Interviewer: Which surface of the target does this antibody Fv cover?

Designer: A mostly helical face and an adjoining loop of an NB-ARC and TPR domain protein from Leotiomyceta, possibly one domain of it. All structures and outcomes here are model predictions, unchecked by experiment.

Interviewer: Numbering runs sequentially along each chain.

The target is: MAEAEAMYRRALEGYEKAWGPEHTSTLNTINNLGSLYSSQGKMAEAEAMYRRALEGYEKAQDGRSGSHVSTGVGRL

The starting design is: VH: QVQLQQSGAELVRPGTSVKMSCKAAGYTFTSSYMGWIKQRPGHGLEWIGDIYPGNGDTNYNEKFKVKATLTADTSSVTAYMQLSSLTSEDSAIYYCTRRRGYRPIYWGQGTLVTVSA VL: DIVMTQSPSSLAMSVGQKVTLSCKSSQSLLKFPNSPGALAWYQQKPGQSPKMLVYFTLLRESGVPDRFIGSGSGTDFTLTISSVQAEDLADYFCQQHYTGSLTFGAGTKLELK

Backbone model:
């Protein structure tokens, strides 16, 4: 568990530097941290990660779909 | 700060049409979906459809596709819904909503429609 | 359409008690990898419009008290009110935000004894 967190945090720093905070790889890493924190019962930390990742995913979906309804298959 | 002000209650006869309005303020009207939701007293909530005022694109629940017509006027910052061929089943409170993603977040105060012979 | 089933239909509680509301979807609401399901909870007080409390299963909307706790899986969701307050008298609705064809549960009426 502590090893997985350290790996995700290191990946997050790398992805943010390379591609920015809203790139799919950055969002996926944040979401994986959220899932990890949730599995540990760290709900405040999980909520913070999920909020950032999911709002980023929704922003990308809205911009990409051009006002049309998507069937829910991820474009991540 | 986001405000959705809906038109007043309507008492109408069966077989007629009604057009209600939703005036928006406090956000960029042309860059957000405006949704419409029906609530019958003591019943749940039904999504009717939505409109993107920036380009006029609409999406309808198939159940309401013949019943409802959604329009928007960007110059008056107002969305409209027209209900046609009214029956007693159309007696309800109708809400306009501003959504984020597929979530209605901001709601108007509702327009009560009563269809009575 | 994604069918949303809520239970119970009504519930009476005393101030300070814990209440748990249930919502089940007819299909998985897991939209993004390793993420909470696309499920929101709304509160509607008498004579008022609905207000969103929770989205993506567990994320509280700004200004929503910490006593409102969402949880769930891909199809089974709960809203827990850890210590019910007098102002929590309302109808509660779940809503899937998985697709653009929004669907709601029939609601749970929370009454205070």
């Amino acid at each position: 568990m502590a090893e997985a967190e350290a790996m995700y945090r290191r990946a997050l720093e790398g992805y943010e530097k390379a591609w920015g905070p809203e790139h799919t790889s950055t969002l996926n890493t944040i979401n994986n941290l959220g899932s990890l924190y949730s599995s540990q019962g760290k709900m405040a930390e999980a909520e913070a990660m999920y909020r950032r990742a999911l709002e980023g995913y929704e922003k990308a979906q809205d911009g990409r779909s051009g006002s049309h309804v998507s069937t829910g298959v991820g474009r991540l | 700060q986001v405000q959705l002000q809906q038109s007043g209650a309507e008492l109408v006869r069966p077989g007629t049409s009604v057009k209600m309005s939703c005036k928006a303020a406090g956000y960029t009207f042309t860059s957000s979906y405006m949704g419409w939701i029906k609530q019958r007293p003591g019943h749940g909530l039904e999504w009717i459809g939505d409109i993107y005022p920036g380009n006029g694109d609409t999406n309808y629940n198939e159940k309401f596709k013949v019943k409802a017509t959604l329009t928007a006027d960007t110059s008056s910052v107002t969305a409209y819904m027209q209900l046609s061929s009214l029956t007693s089943e159309d007696s309800a409170i109708y809400y306009c909503t501003r959504r984020r993603g597929y979530r209605p977040i901001y709601w108007g105060q509702g327009t009560l429609v009563t269809v009575s012979a | 359409d994604i069918v949303m089933t809520q239970s119970p239909s009504s519930l009476a509680m005393s101030v300070g008690q814990k209440v748990t509301l249930s919502c089940k979807s007819s299909q998985s609401l897991l939209k993004f990898p390793n993420s909470p399901g696309a499920l929101a909870w709304y509160q509607q007080k008498p004579g008022q419009s609905p207000k969103m409390l929770v989205y993506f299963t567990l994320l509280r909307e700004s200004g929503v008290p910490d006593r409102f706790i969402g949880s769930g899986s891909g199809t089974d969701f709960t809203l827990t009110i850890s210590s019910v307050q007098a102002e929590d008298l309302a109808d509660y609705f779940c809503q899937q935000h998985y697709t653009g064809s929004l669907t709601f549960g029939a609601g749970t009426k929370l009454e205070l004894k």

Each variant is compared with the incumbent, the best design so far. What happens with light P33K/P36L?

Designer: Predicted binding is stronger, and this becomes the incumbent. The start has no reliable placement on the target. Now, in CDR-L1, light L36 rests against target Y50, while light K33 makes no lasting contact. Leucine suits an aromatic neighbour, but removing the prolines may also free the loop.

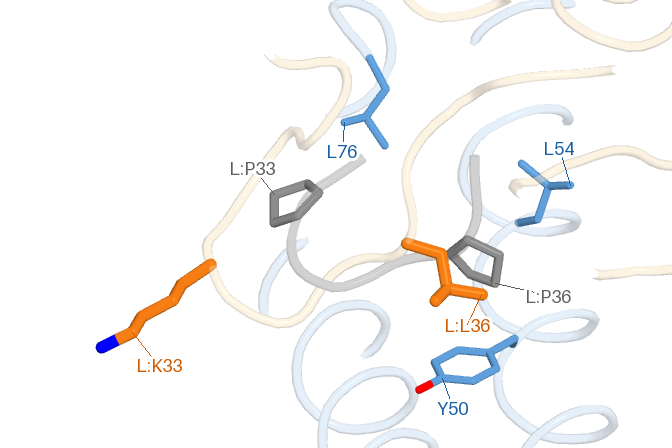
Light P33K/P36L near target Y50, L54 and L76, with old side chains gray, new ones orange and target residues blue. Dashes in these pictures mark polar contacts in a single prediction; the text counts only contacts that most of the models share.

Interviewer: And heavy R100N/R103V, in CDR-H3?

Designer: Computed binding goes down sharply, and the model cannot place the variant with confidence. In the incumbent, heavy R103 forms a salt bridge with target E58, and heavy R100 grazes target E58 and D62. Stripping positive charge from beside this acidic patch is the likely cost.

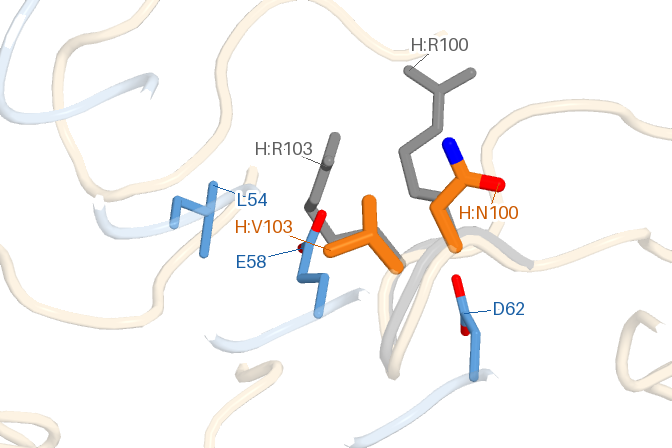
Heavy R100N/R103V laid onto the incumbent's pose, near target L54, E58 and D62.

Interviewer: What about light F32N/Y55F?

Designer: It is a much poorer predicted binder, with no dependable pose. The incumbent's light F32 lies against target N28, N31 and Y57, and its framework residue light Y55 against target L54. One ring gives way to an amide and the other loses its hydroxyl; either could be responsible.

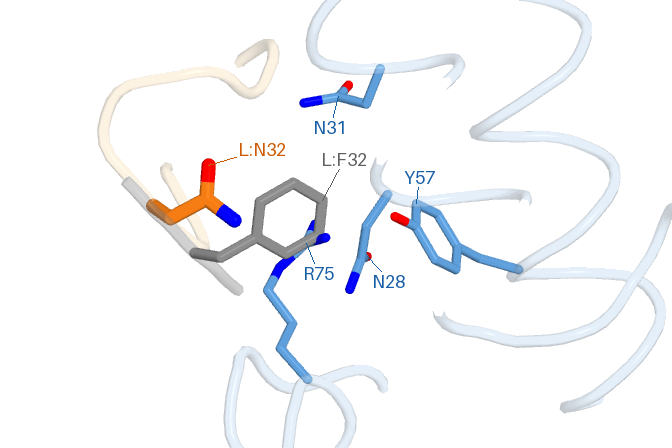
Light F32N with target N28, N31, Y57 and R75.

Interviewer: How does light K31A/S35G fare?

Designer: Predicted binding is weaker, and the placement becomes uncertain. The incumbent's light K31 has no stable contact and its light S35 only brushes target N31, so contacts explain little.

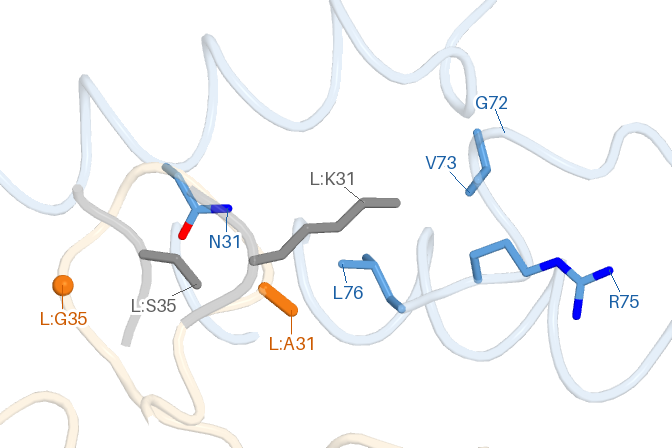
Light K31A/S35G laid onto the incumbent's pose, near target N31, V73 and R75.

Interviewer: And heavy S31N/G101T?

Designer: It is less likely to bind, by the model, which finds no convincing pose. Heavy S31 makes no regular contact in the incumbent, but the backbone of heavy G101 hydrogen-bonds to target D62. Branched threonine may hinder that approach, though it is not tested alone.

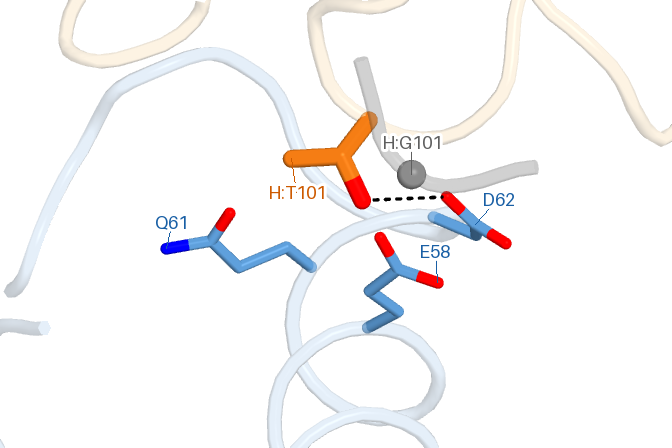
Heavy G101T with target E58, Q61 and D62.

Interviewer: What does heavy Y52N/light S101P do?

Designer: Computed binding is about level, so the incumbent stays. Asparagine loses the faint touch of heavy Y52, in CDR-H2, on target D62 and R64. Light position 101, in CDR-L3, has no consistent contact either way. The pose shifts, but both positions look peripheral.

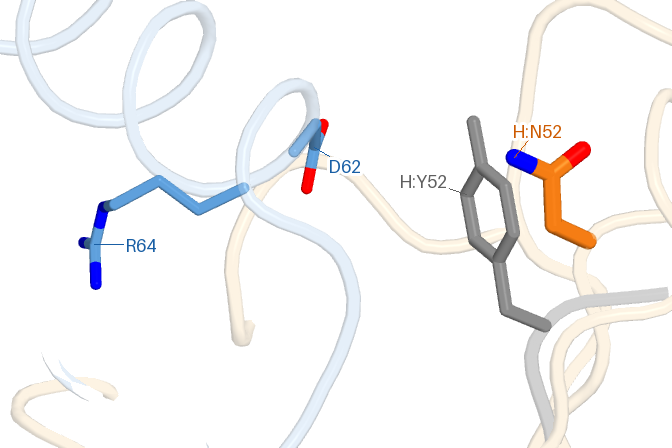
Heavy Y52N with target D62 and R64.

Interviewer: And light Y55H/R60I?

Designer: The modelled interface deteriorates severely, leaving no trustworthy pose. Histidine offers less hydrophobic surface than the tyrosine covering target L54, and isoleucine replaces a CDR-L2 arginine that skims target R51. Both variants altering light Y55 fare badly, which suggests it matters, although neither isolates it.

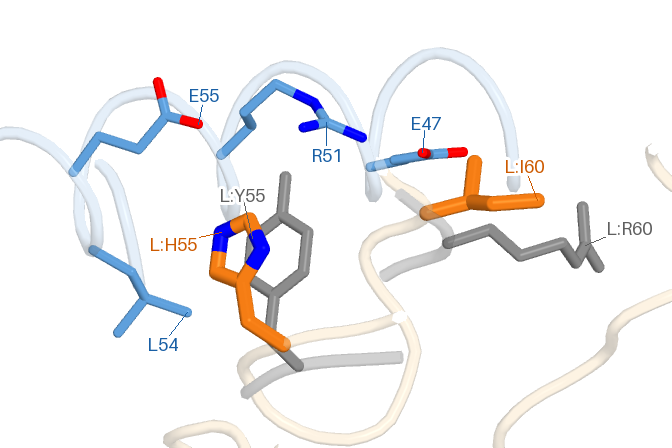
Light Y55H/R60I with target E47, R51, L54 and E55.

Interviewer: What comes of heavy G101D/light S35Y?

Designer: Predicted binding is far weaker, and the pose is unresolved. Aspartate brings negative charge to where the glycine backbone meets acidic target D62, and tyrosine adds bulk beside target N31. Repulsion or crowding could explain it.

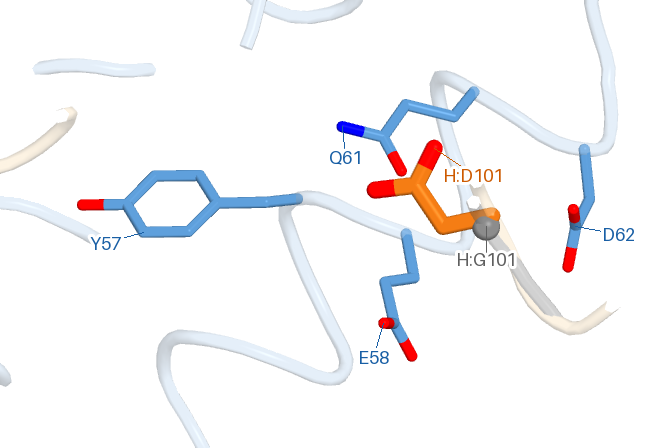
Heavy G101D laid onto the incumbent's pose, near target E58, Q61 and D62.

Interviewer: And heavy R103N alone?

Designer: The model finds it much less likely to bind and gives no firm placement. Short, neutral asparagine cannot reproduce the salt bridge to target E58. This replacement isolates heavy R103 as important, probably for its charge and reach.

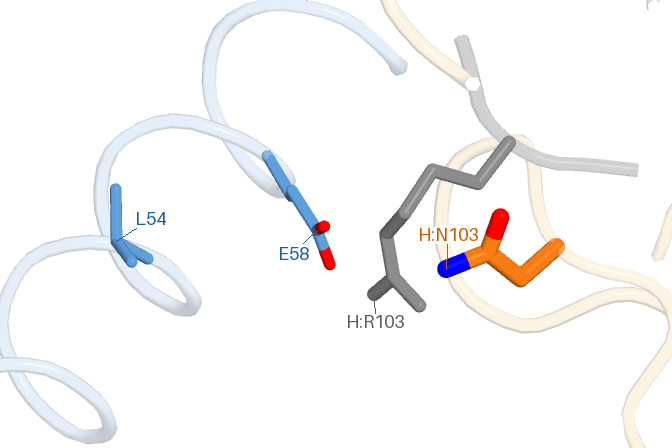
Heavy R103N with target L54 and E58.

Interviewer: How about heavy Y52W/light S35N?

Designer: Predicted binding hardly changes, and the incumbent remains. The larger tryptophan settles against target S65 and G66, while light position 35 loses its slight touch on target N31. As the pose shifts, light Y55 trades packing on target L54 for a hydrogen bond to target E55, and light F56 leaves target Y50. Gains and losses seem to cancel.

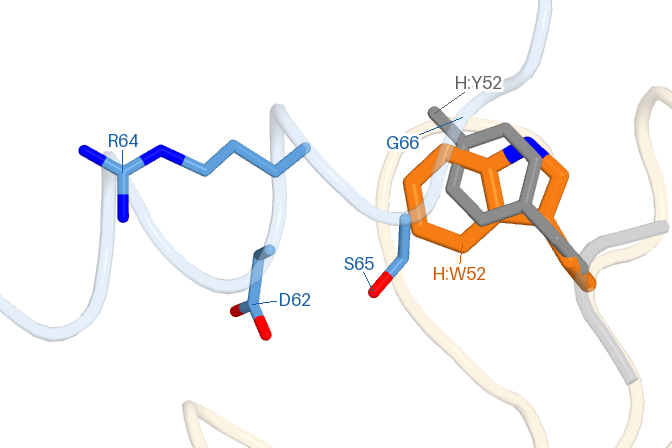
Heavy Y52W with target D62, R64, S65 and G66.

Interviewer: And heavy N55K/light K31L?

Designer: The modelled interface improves, and both replacements enter the incumbent. Light L31 packs against target Y57, where lysine had no steady partner, and light H97 gains contact with target L54. Heavy position 55, in CDR-H2, gives up its hydrogen bond to the backbone of target S65 and only grazes that residue. Hydrophobic packing plausibly outweighs the loss, but the credit cannot be divided.

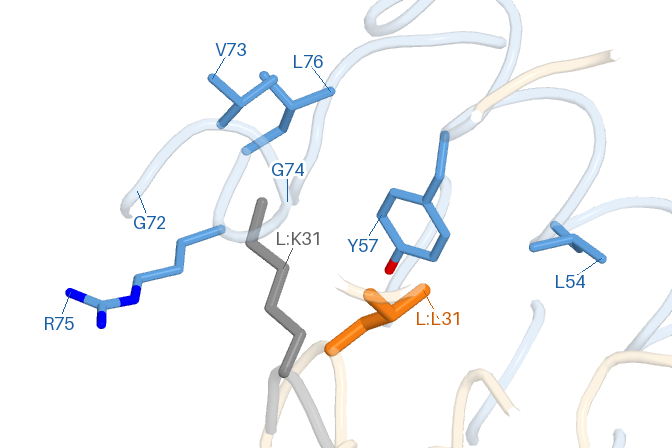
Light K31L with target L54, Y57, V73 and L76.

Interviewer: What does light F32L bring?

Designer: It is about as good a predicted binder, and is not kept. Leucine preserves the packing on target N28 and Y57 and adds target L27, while light N34 loses a backbone hydrogen bond to target N31. The aromatic ring appears dispensable.

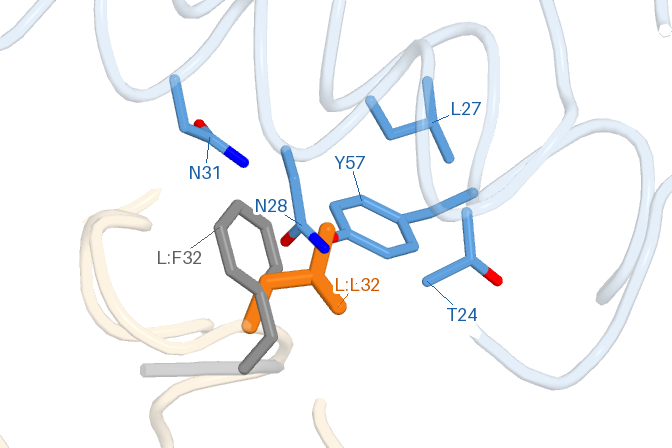
Light F32L with target L27, N28, N31 and Y57.

Interviewer: And light S35D/L58F?

Designer: Computed binding goes down. Yet light D35 hydrogen-bonds to target N31, and light F58, in CDR-L2, sits against target E47 and Y50, which leucine hardly reaches. Light N34 loses its backbone bond to target N31, but the previous variant tolerates that, so contacts do not explain the decline.

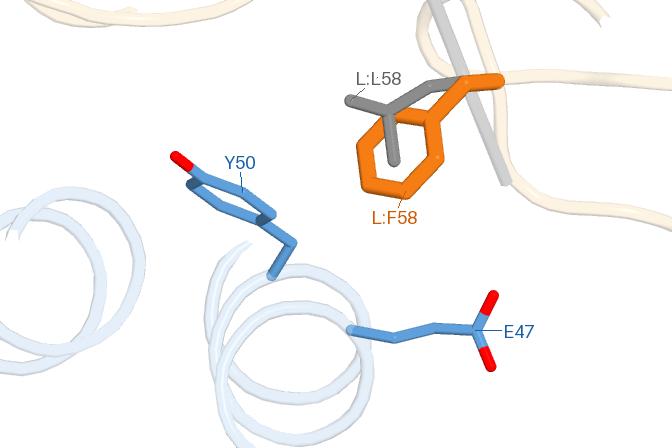
Light L58F with target E47 and Y50.

Interviewer: What happens with heavy Y102E/light F32M?

Designer: This is a poorer predicted binder. Tyrosine's packing on target Q61 gives way to a glutamate just touching target E58, an unfavorable charge pairing. Methionine meets target N31, A53 and L54 instead of N28 and Y57. The pose moves, taking light Y55 and H97 off target L54 and light F56 off target Y50. Either replacement could drive that.

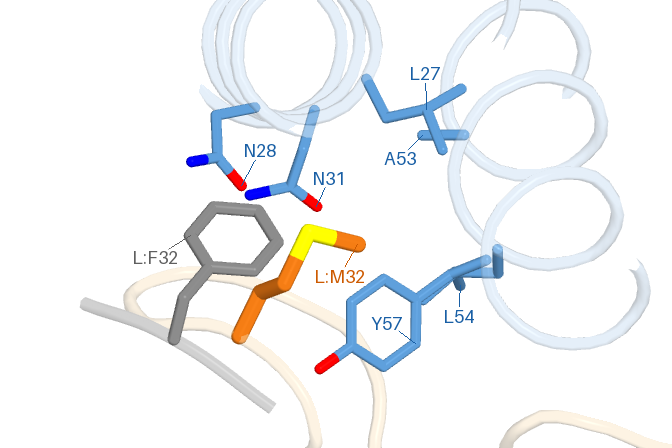
Light F32M with target N31, A53, L54 and Y57.

Interviewer: And light L36G?

Designer: Predicted binding holds roughly steady, so the incumbent keeps its leucine. Glycine loses the packing on target Y50, while nearby contacts rearrange and light S35 gains a hydrogen bond to target N31. The leucine therefore looks optional in this background.

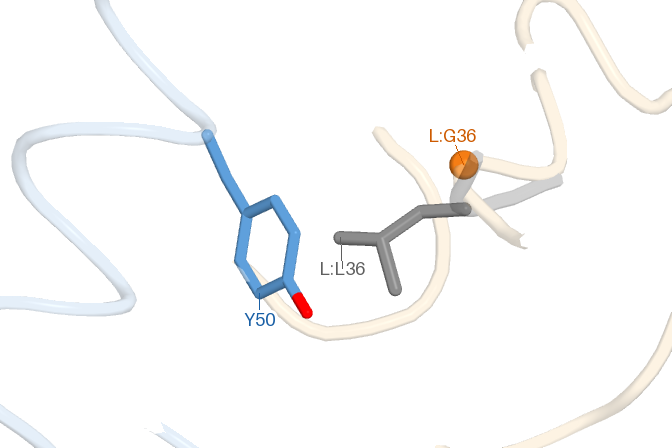
Light L36G with target Y50.

Interviewer: What about light F32G?

Designer: Computed binding goes up greatly, making this the incumbent. Glycine only brushes target N28, N31 and Y57, where phenylalanine packs on N28 and Y57. Light N34 swaps its backbone bond to target N31 for a hydrogen bond to target N32, and heavy R100 settles against target E58. Losing the side chain may let the loop seat better, which leucine would not allow.

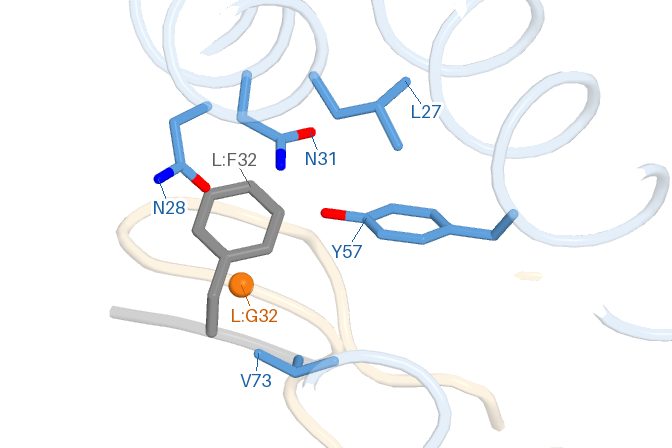
Light F32G with target N28, N31 and Y57.

Interviewer: Which design is best overall?

Designer: The one carrying heavy N55K and light K31L/F32G/P33K/P36L. It is a far better predicted binder than the start, although confidence in its interface is only moderate.

Its sequence is: VH: QVQLQQSGAELVRPGTSVKMSCKAAGYTFTSSYMGWIKQRPGHGLEWIGDIYPGKGDTNYNEKFKVKATLTADTSSVTAYMQLSSLTSEDSAIYYCTRRRGYRPIYWGQGTLVTVSA VL: DIVMTQSPSSLAMSVGQKVTLSCKSSQSLLLGKNSLGALAWYQQKPGQSPKMLVYFTLLRESGVPDRFIGSGSGTDFTLTISSVQAEDLADYFCQQHYTGSLTFGAGTKLELK

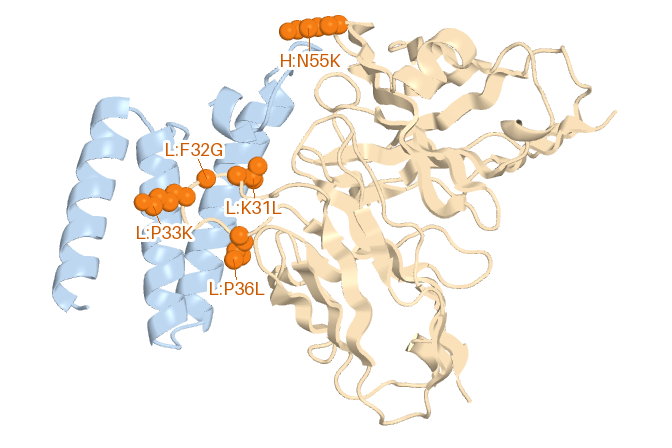
The final complex, with the target pale blue, the binder pale orange and side chains differing from the start as orange spheres.

Interviewer: So what does this target want from a binder?

Designer: At target E58, Q61 and D62, the predictions favor a basic CDR-H3. Heavy R103, which supplies the salt bridge, has the clearest support. Beside it, heavy R100 lies against target E58, the backbone of heavy G101 bonds to target D62, and heavy Y102 packs and bonds at target Q61.

Along the helix bearing target Y50, L54 and Y57, they favor aromatic and aliphatic cover. Light L31 meets target Y57, light F56 covers target Y50 and L54, and light L59 lies against target E47 and R51. Light Y55 both packs on target L54 and hydrogen-bonds to target R51. In CDR-L1, they prefer glycine at light position 32, with polar light N34 meeting target N31 and N32.

They argue against removing heavy R103 and, less certainly because those replacements come in pairs, against acidic residues in CDR-H3, a side chain at heavy position 101, or replacing light Y55. Adding bulk or contacts does not by itself strengthen predicted binding.